# Designing a minibinder against an L,D-TPase catalytic domain-containing protein from Cyanobacteriota

Target sequence: MQSWIRCSRICTGAVLIMAALVSWLPPTTADPTSATASAASVNNNSITIAQQTSQPRRIEIDLSEQRLRAWEGEEIVYSFRISTGKRLTPTPTGKFRINSKYRTDRMRGRGYDIPDVPYTMYFHRGYAIHGAYWHNRFGTPVSHGCVNLPVKQARKLYNWSSVGTLVVVRR

Starting minibinder: QEEEDEEELEYLEQLAEILLDPDASEETARRIYRYVRRRIRSRNPSDDLLEMYYDLMFLLADRYGAEFFRLPDDEDDRRRQ

In silico complex, binder last:
């Protein structure tokens, strides 16, 4: 029940925050010594720092290797062994984005009903990356299409990723 | 709150020891499962606690198979009255 209250407040607050960002452009510390082109670069340093510290993040899933790689720019920050969909229930290939995240989720489908699935990151229809506590067959495609991680590694990926994070699934 | 989490982690280690004992009964394992499931669902635990709860869930799956978790929640709840 707490979650619906927080969602309502978050939506309202987000609108107001966008308006406040416009007034933040002139930082008080951008002071006059280099205020010409170089001090503008000091003010632009806050923009540059934000861009540099938020290097583009993507998740790359290699179905043939059964491996997930998390990238920040050109650097691999995680490389995890995974289990993806079986031959008859394949994980779809393509470029997607995480569209929702849940710390716990119930997953039901044909032939399975798994409660309390941890660290779930949906990226396309009912397909998700998530922790799997019910098996240890990572490196072998055994799922019904989702991308399974060991729970500890799913936690790391979940806390690193955001809604909108690019997910590339390839052979 | 951190002290309560530390006490809970210690308790969970004791439960793990029970599940690793080959003489532990399935009835005991189902009591542990019901406890863990309640904590996951009603407490909104910290990530460290949640991870340990799922370590216990894996021990249950390793010993009894994934079919162990398909029992309806309502059956377990009815025993508590």
């Amino acid at each position: 029940m707490q979650s619906w209250i927080r969602c309502s407040r978050i939506c309202t607050g987000a609108v107001l925050i966008m308006a406040a960002l416009v007034s933040w452009l002139p930082p008080t510390t951008a002071d006059p010594t280099s205020a010409t082109a170089s001090a503008a670069s000091v003010n632009n340093n806050s923009i540059t720092i934000a861009q540099q510290t938020s290097q583009p993040r993507r998740i790359e899933i290699d179905l043939s290797e059964q491996r997930l790689r998390a990238w920040e720019g050109e650097e691999i920050v995680y490389s995890f062994r995974i289990s993806t969909g079986k031959r008859l229930t394949p994980t779809p290939t393509g470029k997607f984005r995480i569209n929702s995240k849940y710390r716990t989720d119930r997953m039901r489908g044909r032939g399975y009903d798994i409660p309390d699935v941890p660290y779930t990151m949906y990226f396309h229809r009912g397909y998700a990356i998530h922790g799997a506590y019910w098996h240890n067959r990572f490196g072998t495609p055994v799922s019904h299409g989702c991308v399974n991680l060991p729970v500890k590694q799913a936690r790391k990926l979940y806390n690193w990723s955001s809604v909108g994070t690019l997910v590339v699934v390839r052979r | 709150q951190e002290e309560e989490d530390e006490e809970e982690l210690e308790y969970l280690e004791q439960l793990a020891e029970i599940l690793l004992d080959p003489d532990a009964s399935e009835e005991t394992a189902r009591r542990i499962y019901r406890y863990v499931r309640r904590r996951i669902r009603s407490r909104n635990p910290s990530d460290d606690l949640l991870e340990m709860y799922y370590d216990l869930m894996f021990l249950l799956a390793d010993r009894y198979g994934a079919e162990f978790f398909r029992l309806p929640d309502d059956e377990d709840d009815r025993r508590r009255q």

All structures and binding outcomes described here were predicted by computation, and none was measured.

## P to F at position 45

The first mutant changed P to F at position 45, in a binder loop whose backbone made a hydrogen bond to the target's R103.

Predicted binding was essentially unchanged, so the starting design remained the parent, the best design so far and the basis for the next mutant. The binder shifted, and F45 only grazed R103. The hydrogen bond was gone and the ring found little in its place, which suggested that neither mattered much here.

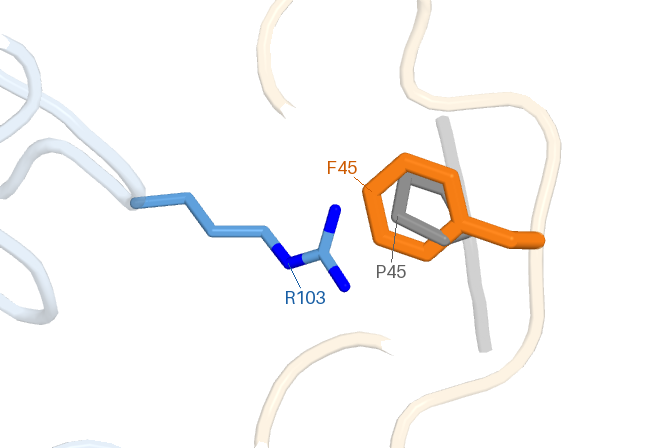
P to F at position 45 near the target's R103, with the old binder laid onto the new pose, the old side chain gray, the new one orange and target residues blue. Throughout, dashed lines are the polar contacts of just the one model drawn; the text goes by what most predictions agree on, which may be fewer bonds.

## E to F at position 51

On the binder's helix 3, E51 lay against the target's K152 and formed salt bridges with both K152 and R155. This mutant replaced it with F.

It was predicted to bind much more weakly and was dropped. The complex could not be modelled reliably, leaving no new contacts to examine. Most likely, a bulky, uncharged ring was a poor substitute for a carboxylate facing this positively charged target helix.

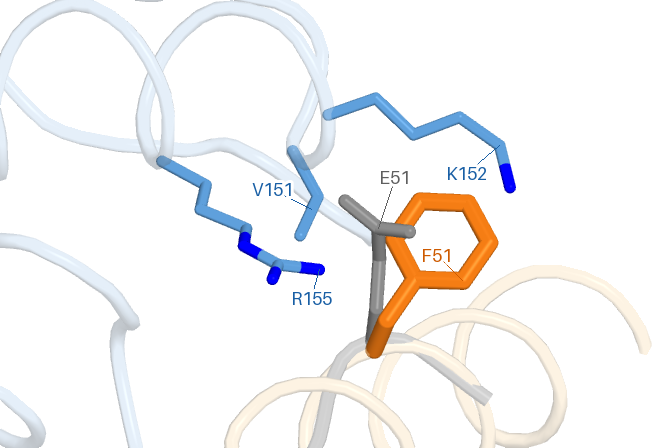
E to F at position 51, laid onto the parent's pose, with the target's V151, K152 and R155.

## M to Y at position 57

Farther along helix 3, M57 rested against the target's Y133. The change here was M to Y.

The mutant was predicted to bind more tightly and became the parent. In a shifted pose, Y57 kept the contact with Y133 and also reached the target's D116, touching it and forming a hydrogen bond. Tyrosine probably suited the spot because its ring could meet an aromatic neighbor while its hydroxyl offered a partner to an acidic one.

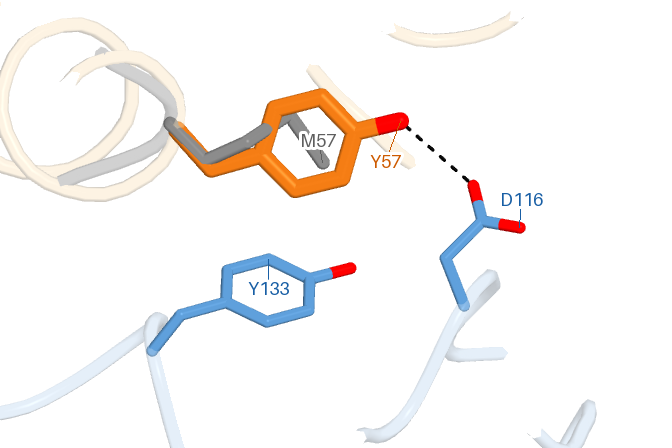
M to Y at position 57 with the target's D116 and Y133, the old binder laid onto the new pose.

## Y to R at position 54

The binder's Y54, also on helix 3, nestled among the target's D116, P118, Y133 and V151 and made a hydrogen bond to the backbone of D116. It was changed to R.

Much weaker binding was predicted, and the parent kept its tyrosine. No trustworthy placement of the mutant emerged. Proline, tyrosine and valine make a largely nonpolar surface, so the likely problem was putting a flexible, charged side chain where a flat ring had fitted.

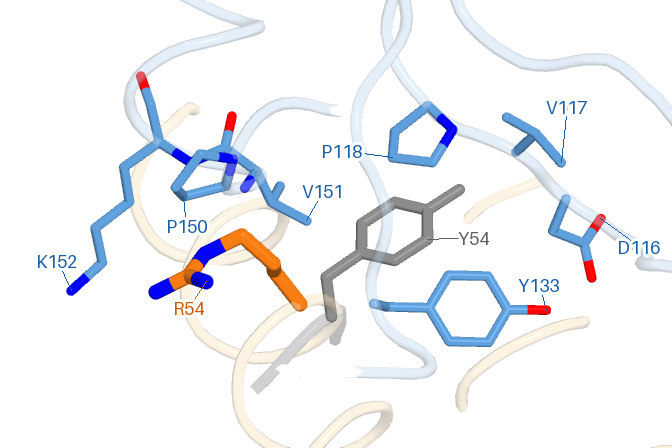
Y to R at position 54, laid onto the parent's pose, with the target's D116, V117, P118, Y133, P150, V151 and K152.

## L to Y at position 19

This mutant changed L to Y at position 19, on the binder's helix 1. The leucine had no consistent contact with the target.

The mutant was predicted to bind far more weakly, with no dependable model of the complex, and was discarded. The contacts did not explain this. The larger side chain may have disturbed the binder's own fold, but that was only a guess.

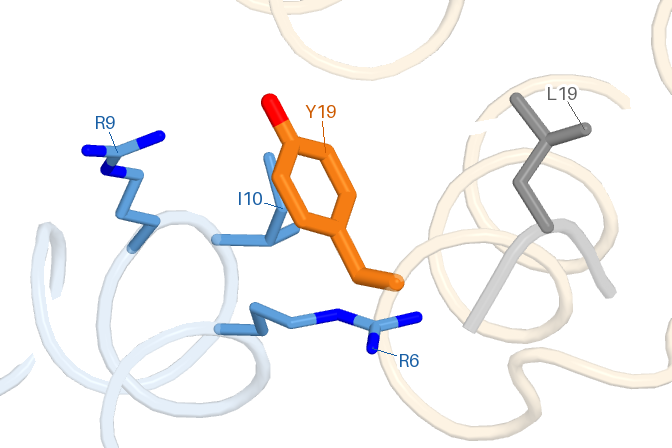
L to Y at position 19, laid onto the parent's pose, with the target's R6, R9 and I10.

## E to D at position 51

Changing E to D at position 51 shortened the binder side chain that formed salt bridges with the target's K152 and R155.

This mutant was predicted to bind more tightly, and D51 was carried forward. The pose moved, and D51 still touched K152 but formed a salt bridge only with R155. Together with the phenylalanine result, this suggested that the negative charge mattered more than pairing with both partners. The shorter side chain may have let the helix settle better, though the contacts showed no obvious gain.

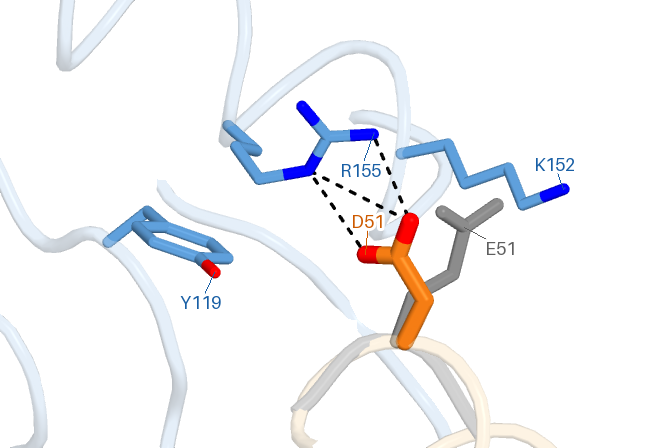
E to D at position 51 with the target's Y119, K152 and R155, the old binder laid onto the new pose.

## D to Y at position 47, A to P at 61, A to L at 66 and R to V at 70

This mutant combined D to Y at position 47, A to P at 61, A to L at 66 and R to V at 70. On helix 3, D47 had a salt bridge with the target's R103, a hydrogen bond to N159 and contact with R155, while A61 sat against the target's W134. In the binder's following loop, A66 brushed W134, and R70 brushed the target's G111 and D113.

The combination was predicted to bind much more weakly, and none of it was kept. Its position on the target was uncertain. Losing an acid among arginines could have hurt, as could placing proline in a helix, where it cannot donate the usual backbone hydrogen bond. No single change could be blamed.

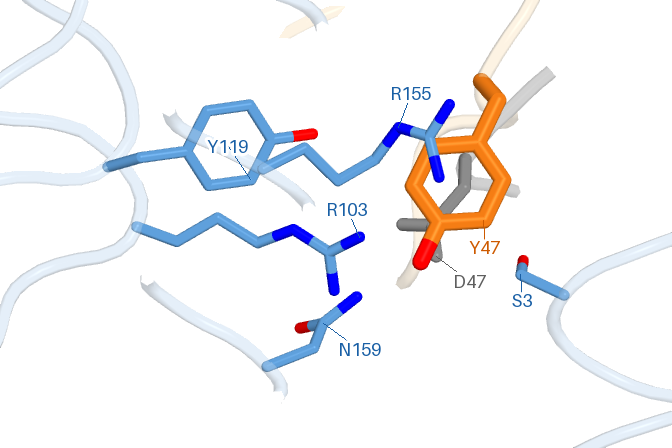
D to Y at position 47, laid onto the parent's pose, with the target's S3, R103, Y119, R155 and N159.

## L to M at position 50

In the parent, L50 on helix 3 leaned against the target's R103. It was changed to M.

Tighter binding was predicted, making this mutant the new parent. M50 touched the same arginine in an adjusted pose, while the binder's R41 lost its close packing against the target's D116 but kept their salt bridge. Flexible, unbranched methionine may have fitted better along the nonpolar stem of R103, although the contacts alone did not account for the improvement.

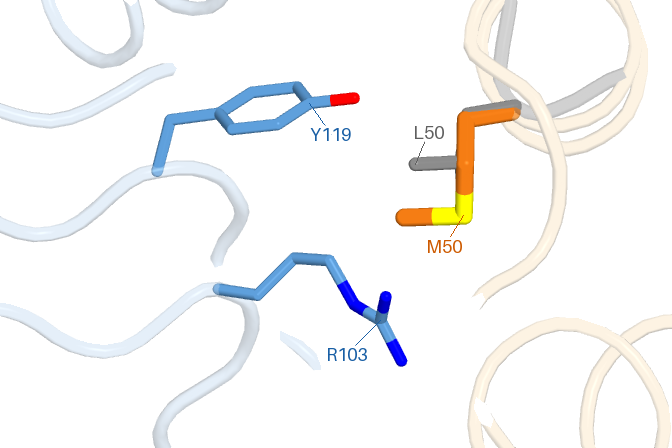
L to M at position 50 with the target's R103 and Y119, the old binder laid onto the new pose.

## R to Y at position 41

The next change was R to Y at position 41, on helix 2, where the arginine formed a salt bridge with the target's D116.

The mutant was predicted to bind far more weakly and was set aside. It yielded no reliable complex. A plausible reading was that, in this particular parent, the arginine supplied a positive partner for D116 that nothing else replaced.

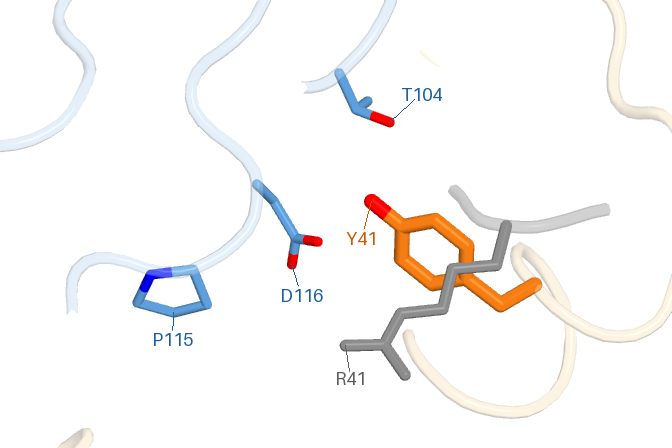
R to Y at position 41 with the target's T104, P115 and D116.

## Y to M at position 54

Here the binder's Y54 was changed to M. The tyrosine touched the target's P118, Y133 and V151 and made a hydrogen bond to the backbone of D116.

This mutant was predicted to bind more weakly, so Y54 stayed. M54 preserved the nonpolar contacts but lost the hydrogen bond. The pose also shifted, and the binder's D47 lost a salt bridge it had been making with the target's R155. The setback was milder than with arginine, suggesting that a nonpolar side chain did part of the job, while tyrosine's ring and hydroxyl did it more fully.

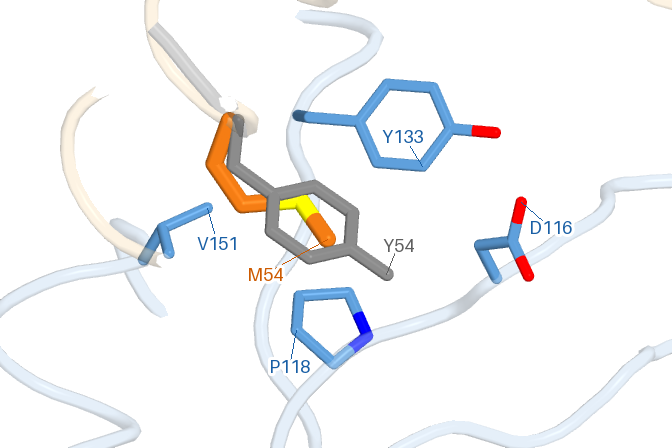
Y to M at position 54 with the target's D116, P118, Y133 and V151, the old binder laid onto the new pose.

## P to I at position 45, M to Q at 50, F to T at 58 and F to V at 69

These changes came together: P to I at position 45, M to Q at 50, F to T at 58 and F to V at 69. The binder's P45 lightly touched the target's R103, and M50 lay against it. F58 on helix 3 skimmed the target's Y133 and N136, and F69, in a loop, rested on the target's P115 and Y133.

Predicted binding was much weaker, and the parent was retained. In the altered pose, the I45 backbone and Q50 both made hydrogen bonds to R103. T58 met the target's W4, V69 touched Y133 and W134 but not P115, and the salt bridge between the binder's D47 and the target's R155 disappeared. The new hydrogen bonds perhaps could not make up for the lost aromatic surface and charge pairing, but the effects were inseparable.

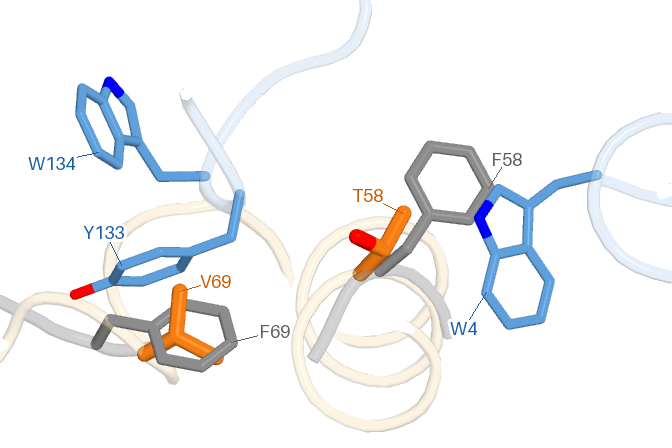
F to V at position 69 and F to T at position 58 with the target's W4, Y133 and W134, the old binder laid onto the new pose.

## R to M at position 79

On the binder's helix 4, R79 sat close to the target's R108, a residue of the same charge. It was changed to M.

The mutant was predicted to bind much more weakly and was not kept. No convincing complex was obtained. Removing a repulsion might have been expected to help, so the contacts offered no explanation.

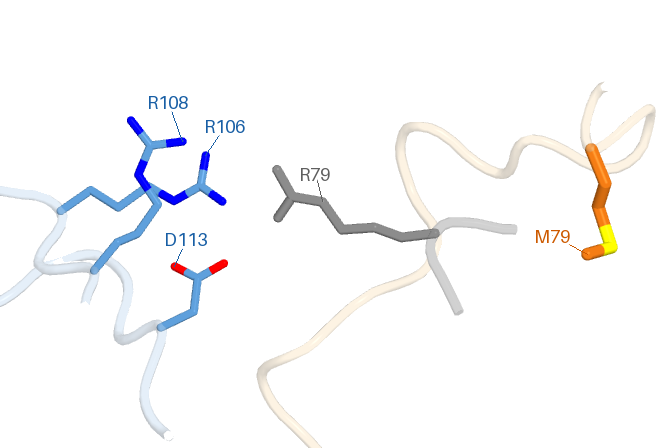
R to M at position 79, laid onto the parent's pose, with the target's R106, R108 and D113.

## R to K at position 41, F to E at 69, R to E at 70 and E to D at 75

This mutant carried R to K at position 41, F to E at 69, R to E at 70 and E to D at 75. The binder's R41 paired with the target's D116, F69 covered the target's P115 and Y133, and R70 just reached the target's D113. E75, on helix 4, had no lasting target contact.

Far weaker binding was predicted, without a reliable pose, and the parent stood. Lysine preserved the charge at 41, but E69 put a charge where a ring had covered a nonpolar patch, and E70 could have repelled D113. These were plausible causes, though neither was tested alone.

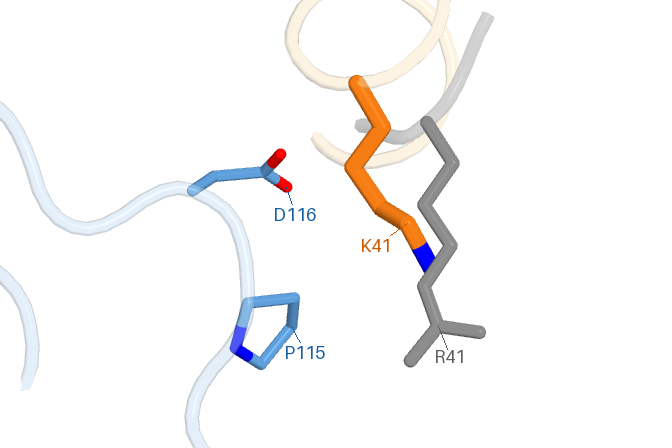
R to K at position 41 with the target's P115 and D116.

## E to A at position 10, E to R at 13, Y to R at 33 and R to Y at 41

The changes here were E to A at position 10, E to R at 13, Y to R at 33 and R to Y at 41. On helix 1, neither E10 nor E13 contacted the target consistently. On helix 2, Y33 grazed the target's P115 and R41 held its salt bridge with the target's D116.

The mutant was predicted to bind more tightly, and all its changes passed into the new parent. A10, R13 and R33 made no persistent target contacts, but Y41 lay against the target's T104 and D116 and formed hydrogen bonds to both. As the pose shifted, the binder's R37 gained a salt bridge with D116, and its L71 came to rest on P115.

Y41 alone had fared badly in the same parent, so its effect depended on the accompanying changes. They may have allowed R37 to take over the charge pairing, but which of them mattered remained unknown.

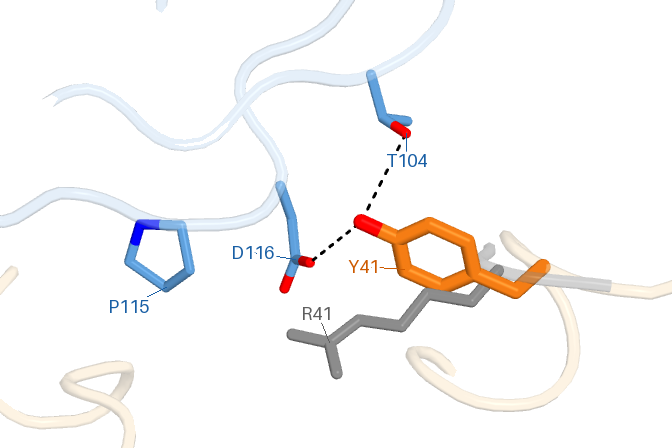
R to Y at position 41 with the target's T104, P115 and D116.

## Y to V at position 57

The binder's Y57 spanned the target's D116 and Y133, with a hydrogen bond to D116. This mutant changed it to V.

It was predicted to bind much more weakly, so Y57 was retained. V57 touched only Y133. The binder moved, bringing its S42 backbone into a hydrogen bond with the target's R103, its A61 against Y133 and its R70 against D113, while its L71 left P115. These gains apparently did not compensate. Like methionine earlier, valine made no contact with D116, supporting the idea that tyrosine's reach and hydroxyl mattered.

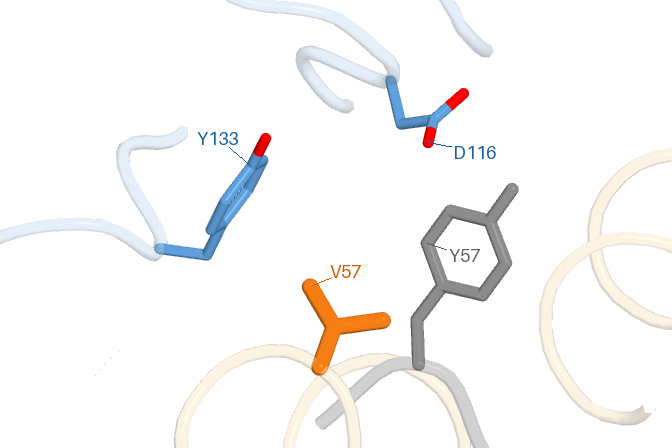
Y to V at position 57 with the target's D116 and Y133.

## The best design

The best design carried A10, R13, R33, Y41, M50, D51 and Y57. It was predicted to bind much more tightly than the starting design, with a confidently modelled interface.

Its sequence: QEEEDEEELAYLRQLAEILLDPDASEETARRIRRYVRRRIYSRNPSDDLMDMYYDLYFLLADRYGAEFFRLPDDEDDRRRQ

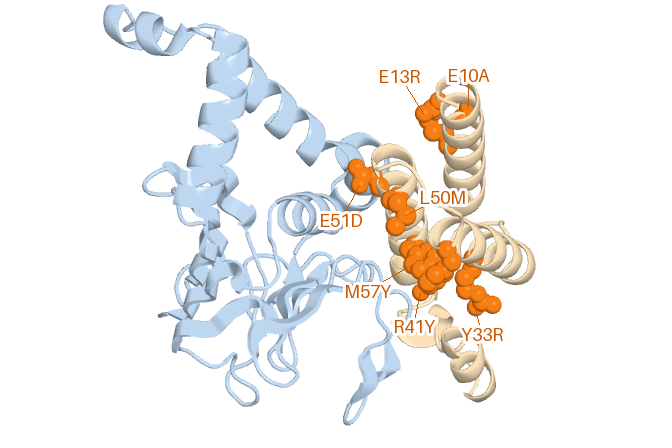
The whole final complex, with the target pale blue, the binder pale orange and side chains that differ from the start as orange spheres.

## What this target wants from a binder

The predictions favored a binder that surrounded the target's D116 with partners. Tyrosine at binder position 54 bonded to its backbone while covering P118, Y133 and V151, and tyrosine at 57 linked it to Y133. A positive partner from helix 2 also appeared important: either R41, or R37 when Y41 came with the changes at 10, 13 and 33.

Facing the target's K152 and R155, the predictions favored an acid at binder position 51, with D ahead of E. Methionine at 50 was preferred to leucine against the target's R103, while position 45 tolerated either P or F.

Other modelled contacts were never tested singly. The binder's D47 paired with the target's R155, and its D76 with R106 and R108. Nonpolar contact came from F58 against the target's H135 and N136, A61 and A66 against W134, F69 against P115 and Y133, and L71 against R106 and P115.

The predictions disfavored a bulky uncharged ring at binder position 51, R or M at 54, a short side chain at 57, and Y41 introduced alone. They also disfavored Y at 19 and M at 79, a caution that residues without an evident attraction to the target were not necessarily free to change.